Tuning a nanobody against a helical patch on thioredoxin

A lysine juts from one of this thioredoxin's helices, offering a charged tip and a long, greasy stem. Leucines lie beside it, with glutamates and a short loop nearby, and this mixed patch was the site for a designed nanobody. Every structure and outcome here came from a structural model, so treat them as plausible predictions that no experiment has checked.

Target sequence: MANDINASDWEQKVMNSDKPVVVDFWHEQCVWCQRLNPVYEELSNEYDEASFLKLNGRAGPENMELSQKLGIMGTPTMKIFCQGREVGEIVGFRDKNNLKSEIDNLLGESEECLTQSSKV

Starting nanobody: QVQLQESGGGLVQAGGSLRLSCAASEHIPNIENVGWFRQAPGKEREFVAAIRSFGSGTYYADSVKGRFTISRDNAKRTQYLQMSSLKPEDTAVYYCAADELIQAVTRPDFYDYWGQGTQVTVSS

Predicted complex (target, then binder):
Amino acid sequence: MANDINASDWEQKVMNSDKPVVVDFWHEQCVWCQRLNPVYEELSNEYDEASFLKLNGRAGPENMELSQKLGIMGTPTMKIFCQGREVGEIVGFRDKNNLKSEIDNLLGESEECLTQSSKV
Amino acid sequence: QVQLQESGGGLVQAGGSLRLSCAASEHIPNIENVGWFRQAPGKEREFVAAIRSFGSGTYYADSVKGRFTISRDNAKRTQYLQMSSLKPEDTAVYYCAADELIQAVTRPDFYDYWGQGTQVTVSS
Repeated sequence: MANDINASDWEQKVMNSDKPVVVDFWHEQCVWCQRLNPVYEELSNEYDEASFLKLNGRAGPENMELSQKLGIMGTPTMKIFCQGREVGEIVGFRDKNNLKSEIDNLLGESEECLTQSSKV
Repeated sequence: QVQLQESGGGLVQAGGSLRLSCAASEHIPNIENVGWFRQAPGKEREFVAAIRSFGSGTYYADSVKGRFTISRDNAKRTQYLQMSSLKPEDTAVYYCAADELIQAVTRPDFYDYWGQGTQVTVSS
């Protein structure tokens, strides 16, 4: 299940997570975000050893500031974090199979993810 | 080449206070995290406190929470660690550190810029 967060959740749910974290940066006027939503939700239910989160980059000044500082240039953008470090990003829409493949590749390429998610 | 410089360390009796300062030798654009770490003899370097450039984000190790306060003066490119109710176990070399990425604040290996350290000694 994909959970919505705000910037105030960032430290606890992303930086201090005990598992790899995927964050979908989106907003209400993003057509491709709407198309991604069911794909993202399906994948979120297939990963027991990773957290799937969503951050609306236009929901208030703190979310906007965080998105800008993280370098979000377009939506949807999914960023992956392990042990409080960004290990990769996926910019734009993907179908389920391609999104899963890209997430799995990013998780498999980083030492931070491998040591954090040895049970994934 | 950017260097950080700590000041304000010294000898203080238990229950006392010190204020540490950390200044950069030159401007570091886009600093996102500023932190303090400490290392006692024979121990690993450990997290003390950190402050982020966004939100009102301050973070403290459990051992110092309620006693230490981190703050930042962006105009002076200086950060401060106010230490109160000091205990002998707070004795250590204190290091300031800075990082340009939004990363976990408690990991010393994530910080790119470090000071040389300042000794704090708390006598009983």

Numbering runs sequentially along each chain, without an antibody scheme. At the start, the binder's CDR1 reached target Lys69 through Glu32, CDR2 faced target Glu11 and the Glu65 to Lys69 helix, and CDR3 ran from target Lys69 and Leu70 to the Gln83 to Arg85 stretch. Each step made one or two swaps in the template, meaning the best binder so far, and was compared with it.

Step 1 was Y59H in CDR2, where the tyrosine lay against target Glu11. Predicted affinity was far lower, and the model found no reliable way to dock the variant. Histidine's smaller, more polar ring may have covered the glutamate's stem less well.

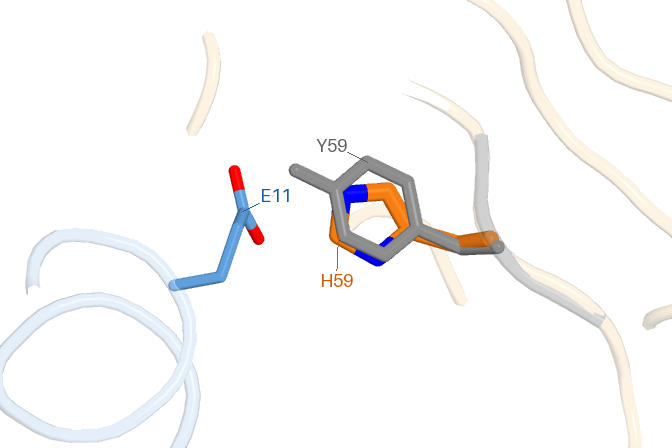
Y59H overlaid on the template's pose near target Glu11, with the old side chain gray, the new one orange and the target blue. Each close-up shows one of several predicted models, with close polar atoms joined by dashes; a bond that most other predictions lack is treated as absent in the text.

Step 2 paired R52Q in CDR2 with F110D in CDR3. The arginine formed a salt bridge with target Glu11, and the phenylalanine rested on target Arg85. The modelled interaction got much weaker, with no convincing pose. A charge pair and an aromatic surface went together, so either could have been responsible.

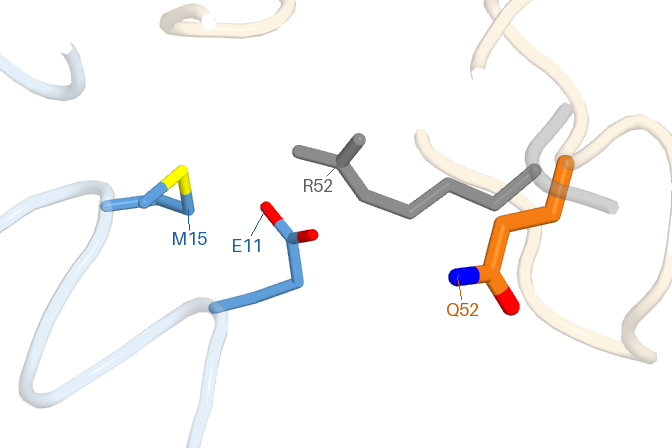
R52Q overlaid on the template's pose, with target Glu11 and Met15.

Step 3, I102V, trimmed a CDR3 isoleucine nestled against target Lys69 and Leu70. Predicted affinity fell sharply, and docking became uncertain. Valine is just one carbon smaller, suggesting that this hydrophobic contact needed isoleucine's full reach.

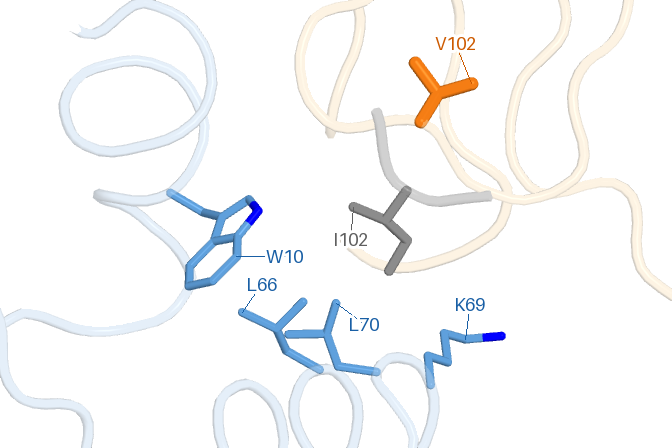
I102V overlaid on the template's pose among target Trp10, Leu66, Lys69 and Leu70.

In step 4, G55N replaced a CDR2 glycine that grazed target Glu65. The modelled interaction got stronger, and this became the template. The asparagine only brushed target Glu62, too little to explain the gain, though it may have steadied the loop.

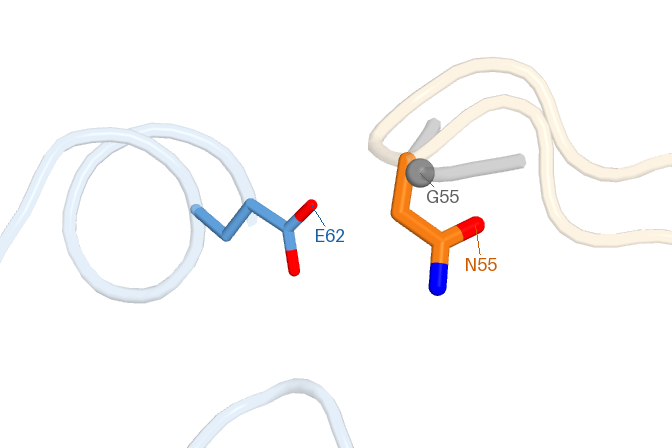
G55N beside target Glu62.

Step 5 combined S53G in CDR2 with T106S in CDR3. Ser53 was hydrogen-bonded to target Lys69, while Thr106 had no consistent partner. Predicted affinity came out lower. The glycine made no lasting contact, and the new serine just skimmed target Asn16. The lost hydrogen bond was a plausible cause, but the swaps were not separated.

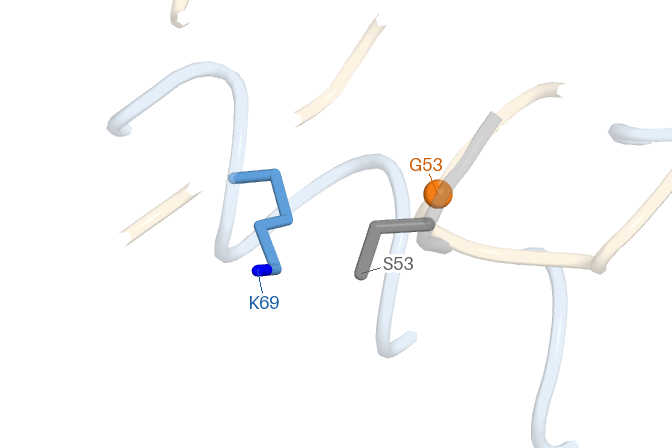
S53G beside target Lys69.

Step 6 tried T106D, again replacing the threonine that had no regular contact with the target. The modelled interaction got weaker. Aspartate found no partner either, so the contacts left this result unexplained.

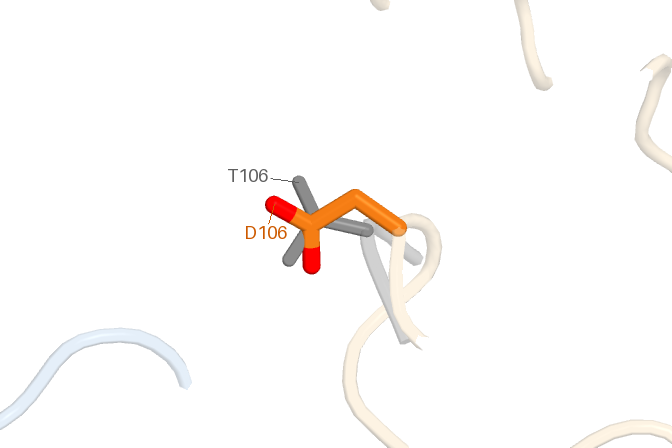
T106D, with no target residue close enough to draw.

Step 7, D109R, reversed the charge of a CDR3 aspartate in glancing contact with target Arg85. Predicted affinity was lower. The arginine lightly touched target Gln83, Arg85 and Glu112, and binder Ser53 lost its hydrogen bond to target Lys69. A positive charge near Arg85 may have been unwelcome.

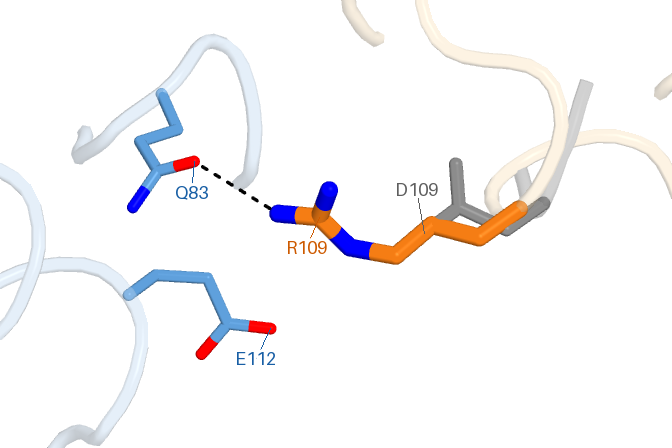
D109R with target Gln83 and Glu112.

Step 8 made R52Q alone, replacing the arginine paired with target Glu11. The modelled interaction became far weaker, and no dependable pose emerged. This swap was therefore enough to cause a drop like that of step 2, probably because neutral, shorter glutamine could not replace the salt bridge.

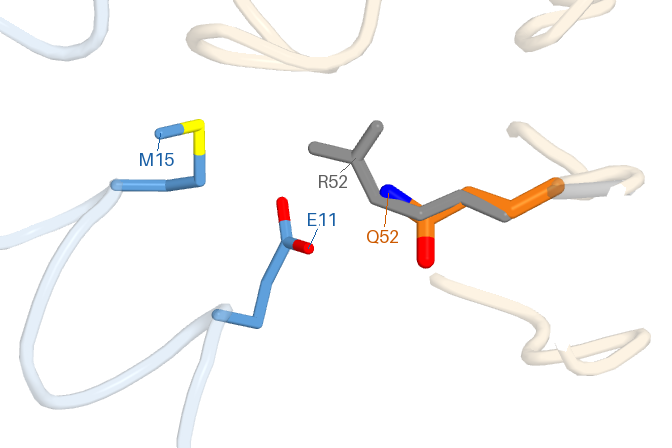
The single swap R52Q overlaid on the template's pose, with target Glu11 and Met15.

Step 9 brought A104K and F110Y into CDR3. Ala104 sat against target Gly84, joined to it by a backbone-to-backbone hydrogen bond, and Phe110 lay on target Gly84 and Arg85. Predicted affinity was higher, and both swaps entered the template. Lysine kept alanine's contacts, while tyrosine stayed on Arg85 and added a hydrogen bond to the backbone of target Gln83. That bond was an appealing explanation, but neither swap was tested alone.

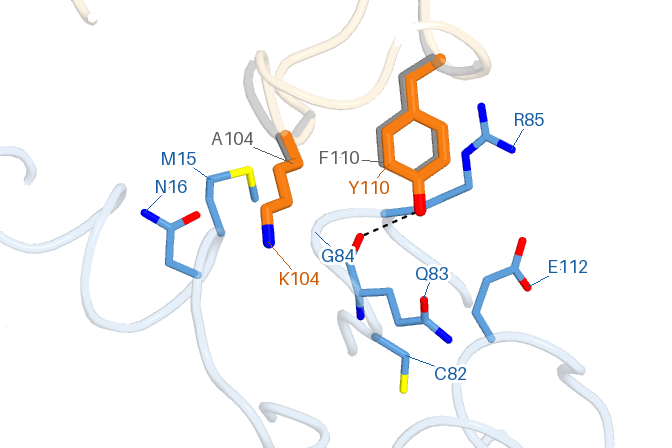
F110Y and A104K with target residues including Gln83, Gly84 and Arg85.

Step 10 changed CDR2 with S53W and N55H. The serine donated or accepted a hydrogen bond at target Lys69, and the asparagine was at the fringe of target Glu62. The modelled interaction weakened greatly, leaving no trustworthy pose. Tryptophan may have crowded a serine-sized space, although histidine could also have contributed.

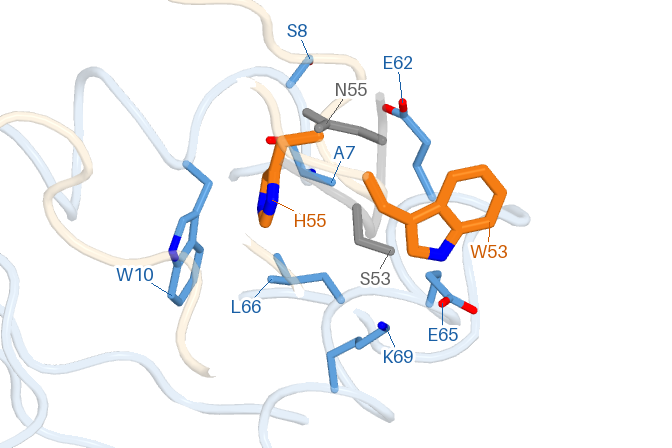
S53W and N55H overlaid on the template's pose, near target Trp10, Glu62, Leu66 and Lys69.

Step 11 was F54R, at a CDR2 phenylalanine pressed against target Leu66 and Lys69. Predicted affinity was much lower, and the model could not place the binder with confidence. Arginine presumably suited neither the greasy leucine nor the like-charged lysine.

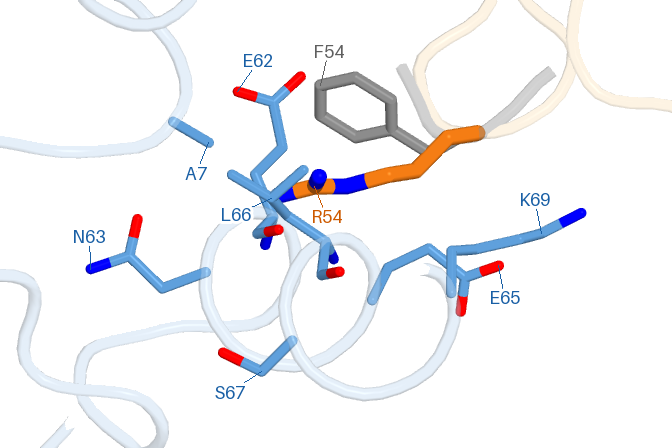
F54R overlaid on the template's pose, near target Glu65, Leu66 and Lys69.

With Y59T, step 12 returned to the tyrosine lying on target Glu11. The modelled interaction got far weaker, again without a settled pose. Threonine was probably too short to supply the ring's packing.

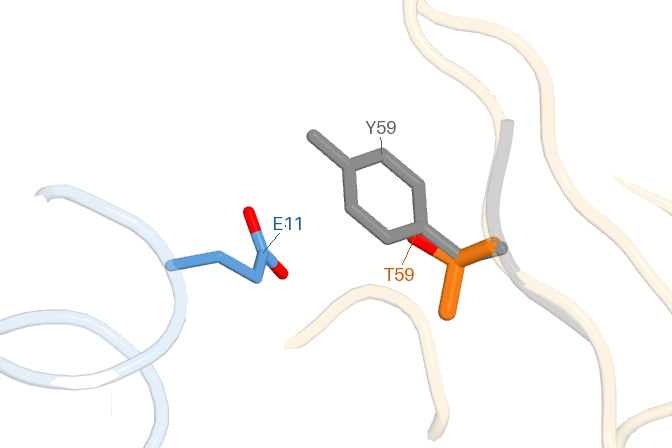
Y59T overlaid on the template's pose beside target Glu11.

Step 13, Y59R, replaced the same tyrosine over target Glu11. Predicted affinity was lower, though the drop was less severe than with histidine or threonine. The arginine hydrogen-bonded to target Asn16 instead of pairing with Glu11, and binder Arg52 gained packing against that glutamate. A long side chain apparently compensated in part, but none of the replacements matched tyrosine's broad ring.

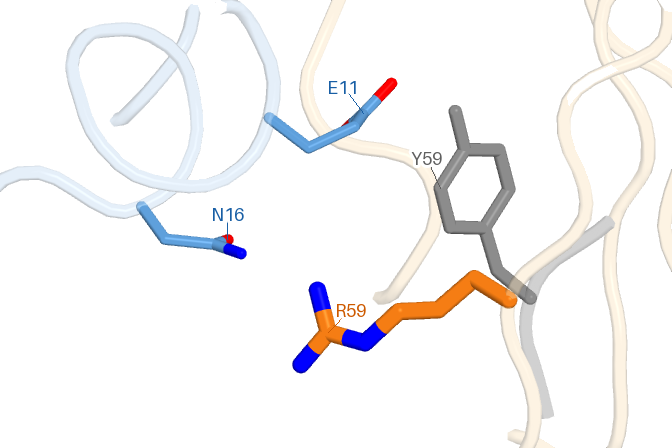
Y59R with target Glu11 and Asn16.

Step 14 was Y110R, at the tyrosine that rested on target Arg85 and bonded to the backbone of target Gln83. The modelled interaction was much weaker, and no credible docking remained. Exchanging an aromatic face for a positive charge beside Arg85 likely cost packing and added repulsion.

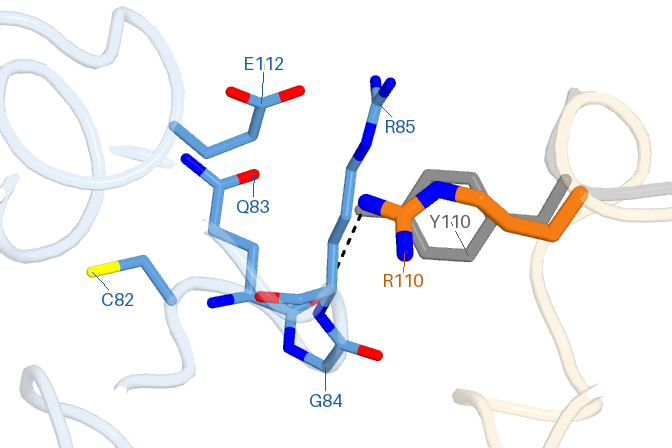
Y110R with target Gln83, Gly84, Arg85 and Glu112.

In step 15, F54W enlarged the ring lying on target Leu66 and Lys69. Predicted affinity rose, making this the new template. Tryptophan kept both contacts and also reached target Ala7, although binder Glu32 lost its salt bridge to Lys69. The wider nonpolar contact seemed to outweigh that loss.

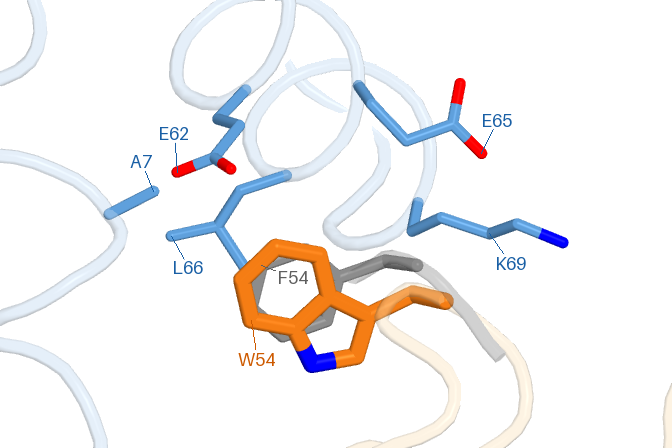
F54W among target Ala7, Glu62, Glu65, Leu66 and Lys69.

Step 16, N55L, replaced an asparagine that by then had no persistent target contact. The modelled interaction got weaker. Yet leucine packed against target Ala7 and Glu62, binder Glu32 regained its salt bridge to target Lys69, and binder Trp54 and Ile102 picked up target Trp10 and Lys69, respectively. These added contacts did not explain the decline. Perhaps asparagine suited the loop's shape better than either glycine or leucine.

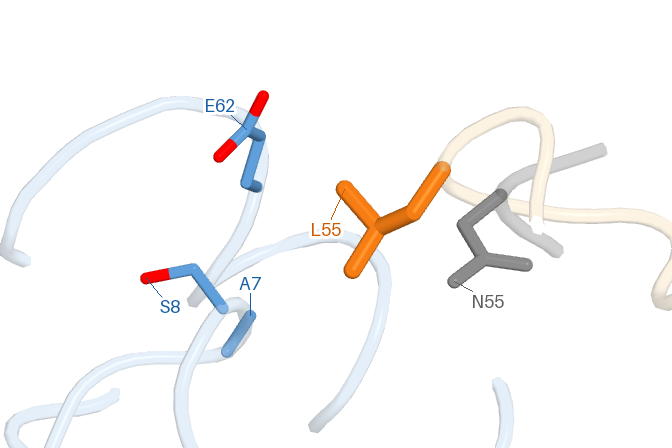
N55L with target Ala7, Ser8 and Glu62.

Step 17 was K104T, at the lysine that lay against target Gly84 and shared a backbone hydrogen bond with it. Predicted affinity dropped steeply. The binder shifted its pose, and the threonine had no stable target contact. Since alanine and lysine both supported the bond, threonine's branching next to the backbone may have obstructed the close approach.

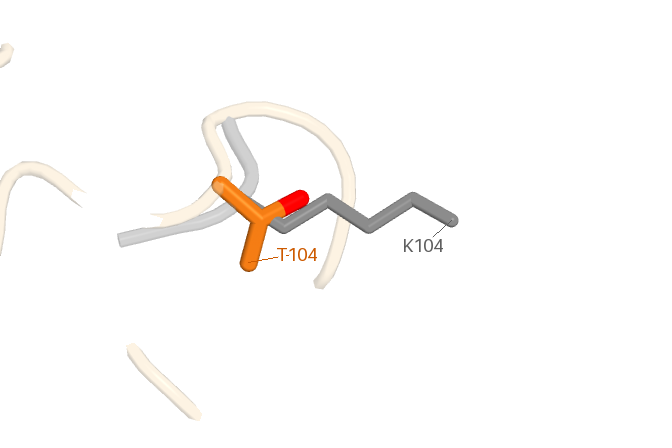
K104T with the earlier binder overlaid on the variant's pose and no target residue close enough to draw.

Step 18, Y110H, exchanged the tyrosine that touched target Arg85 and bonded to the backbone of target Gln83. The modelled interaction got much weaker. Histidine packed on target Gly84 and Arg85 without the Gln83 bond, while binder Asp109 gained a backbone hydrogen bond to Arg85. Phenylalanine had also lacked the Gln83 bond, so histidine's smaller, more polar ring probably mattered too.

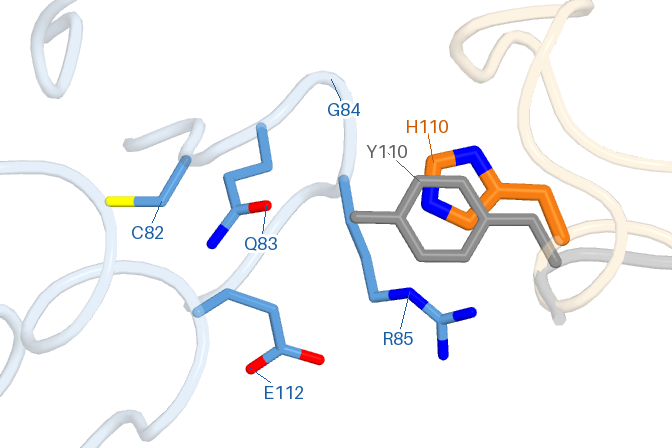
Y110H with target Gln83, Gly84, Arg85 and Glu112.

The best design overall came from step 15 and carried F54W, G55N, A104K and F110Y. Its predicted affinity was far higher than that of the starting nanobody, though confidence in the modelled interface was only moderate.

Final nanobody: QVQLQESGGGLVQAGGSLRLSCAASEHIPNIENVGWFRQAPGKEREFVAAIRSWNSGTYYADSVKGRFTISRDNAKRTQYLQMSSLKPEDTAVYYCAADELIQKVTRPDYYDYWGQGTQVTVSS

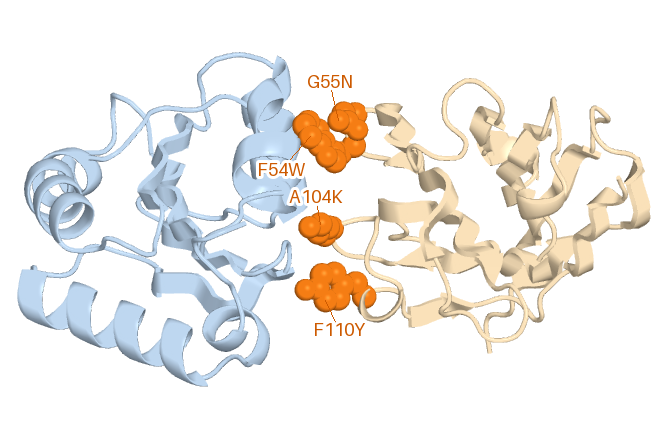
The whole final complex, with the target pale blue, the binder pale orange and side chains that differ from the start as orange spheres.

For this target, the predictions favor a binder with Arg52 forming a salt bridge to target Glu11 and the broad ring of Tyr59 lying against the same glutamate. On the helical patch, they favor a large aromatic at binder position 54, preferably tryptophan, covering target Ala7, Leu66 and Lys69, with a full-length Ile102 against target Leu70. Along target Gln83 to Arg85, they favor binder Tyr110 and an unbranched residue at 104 that preserves the backbone bond to Gly84. Binder Gln103 and Arg107 hydrogen-bonded to target Arg85 and Gln83, respectively, but were never varied.

The predictions argue against neutralizing binder position 52, shrinking 59, 102 or 110, and putting threonine at 104, aspartate at 106 or arginine at 54, 59, 109 or 110. At the binder's edge they prefer Asn55 and, less certainly, keeping Ser53. Extra contacts alone, as leucine at 55 showed, were no guarantee of higher predicted affinity.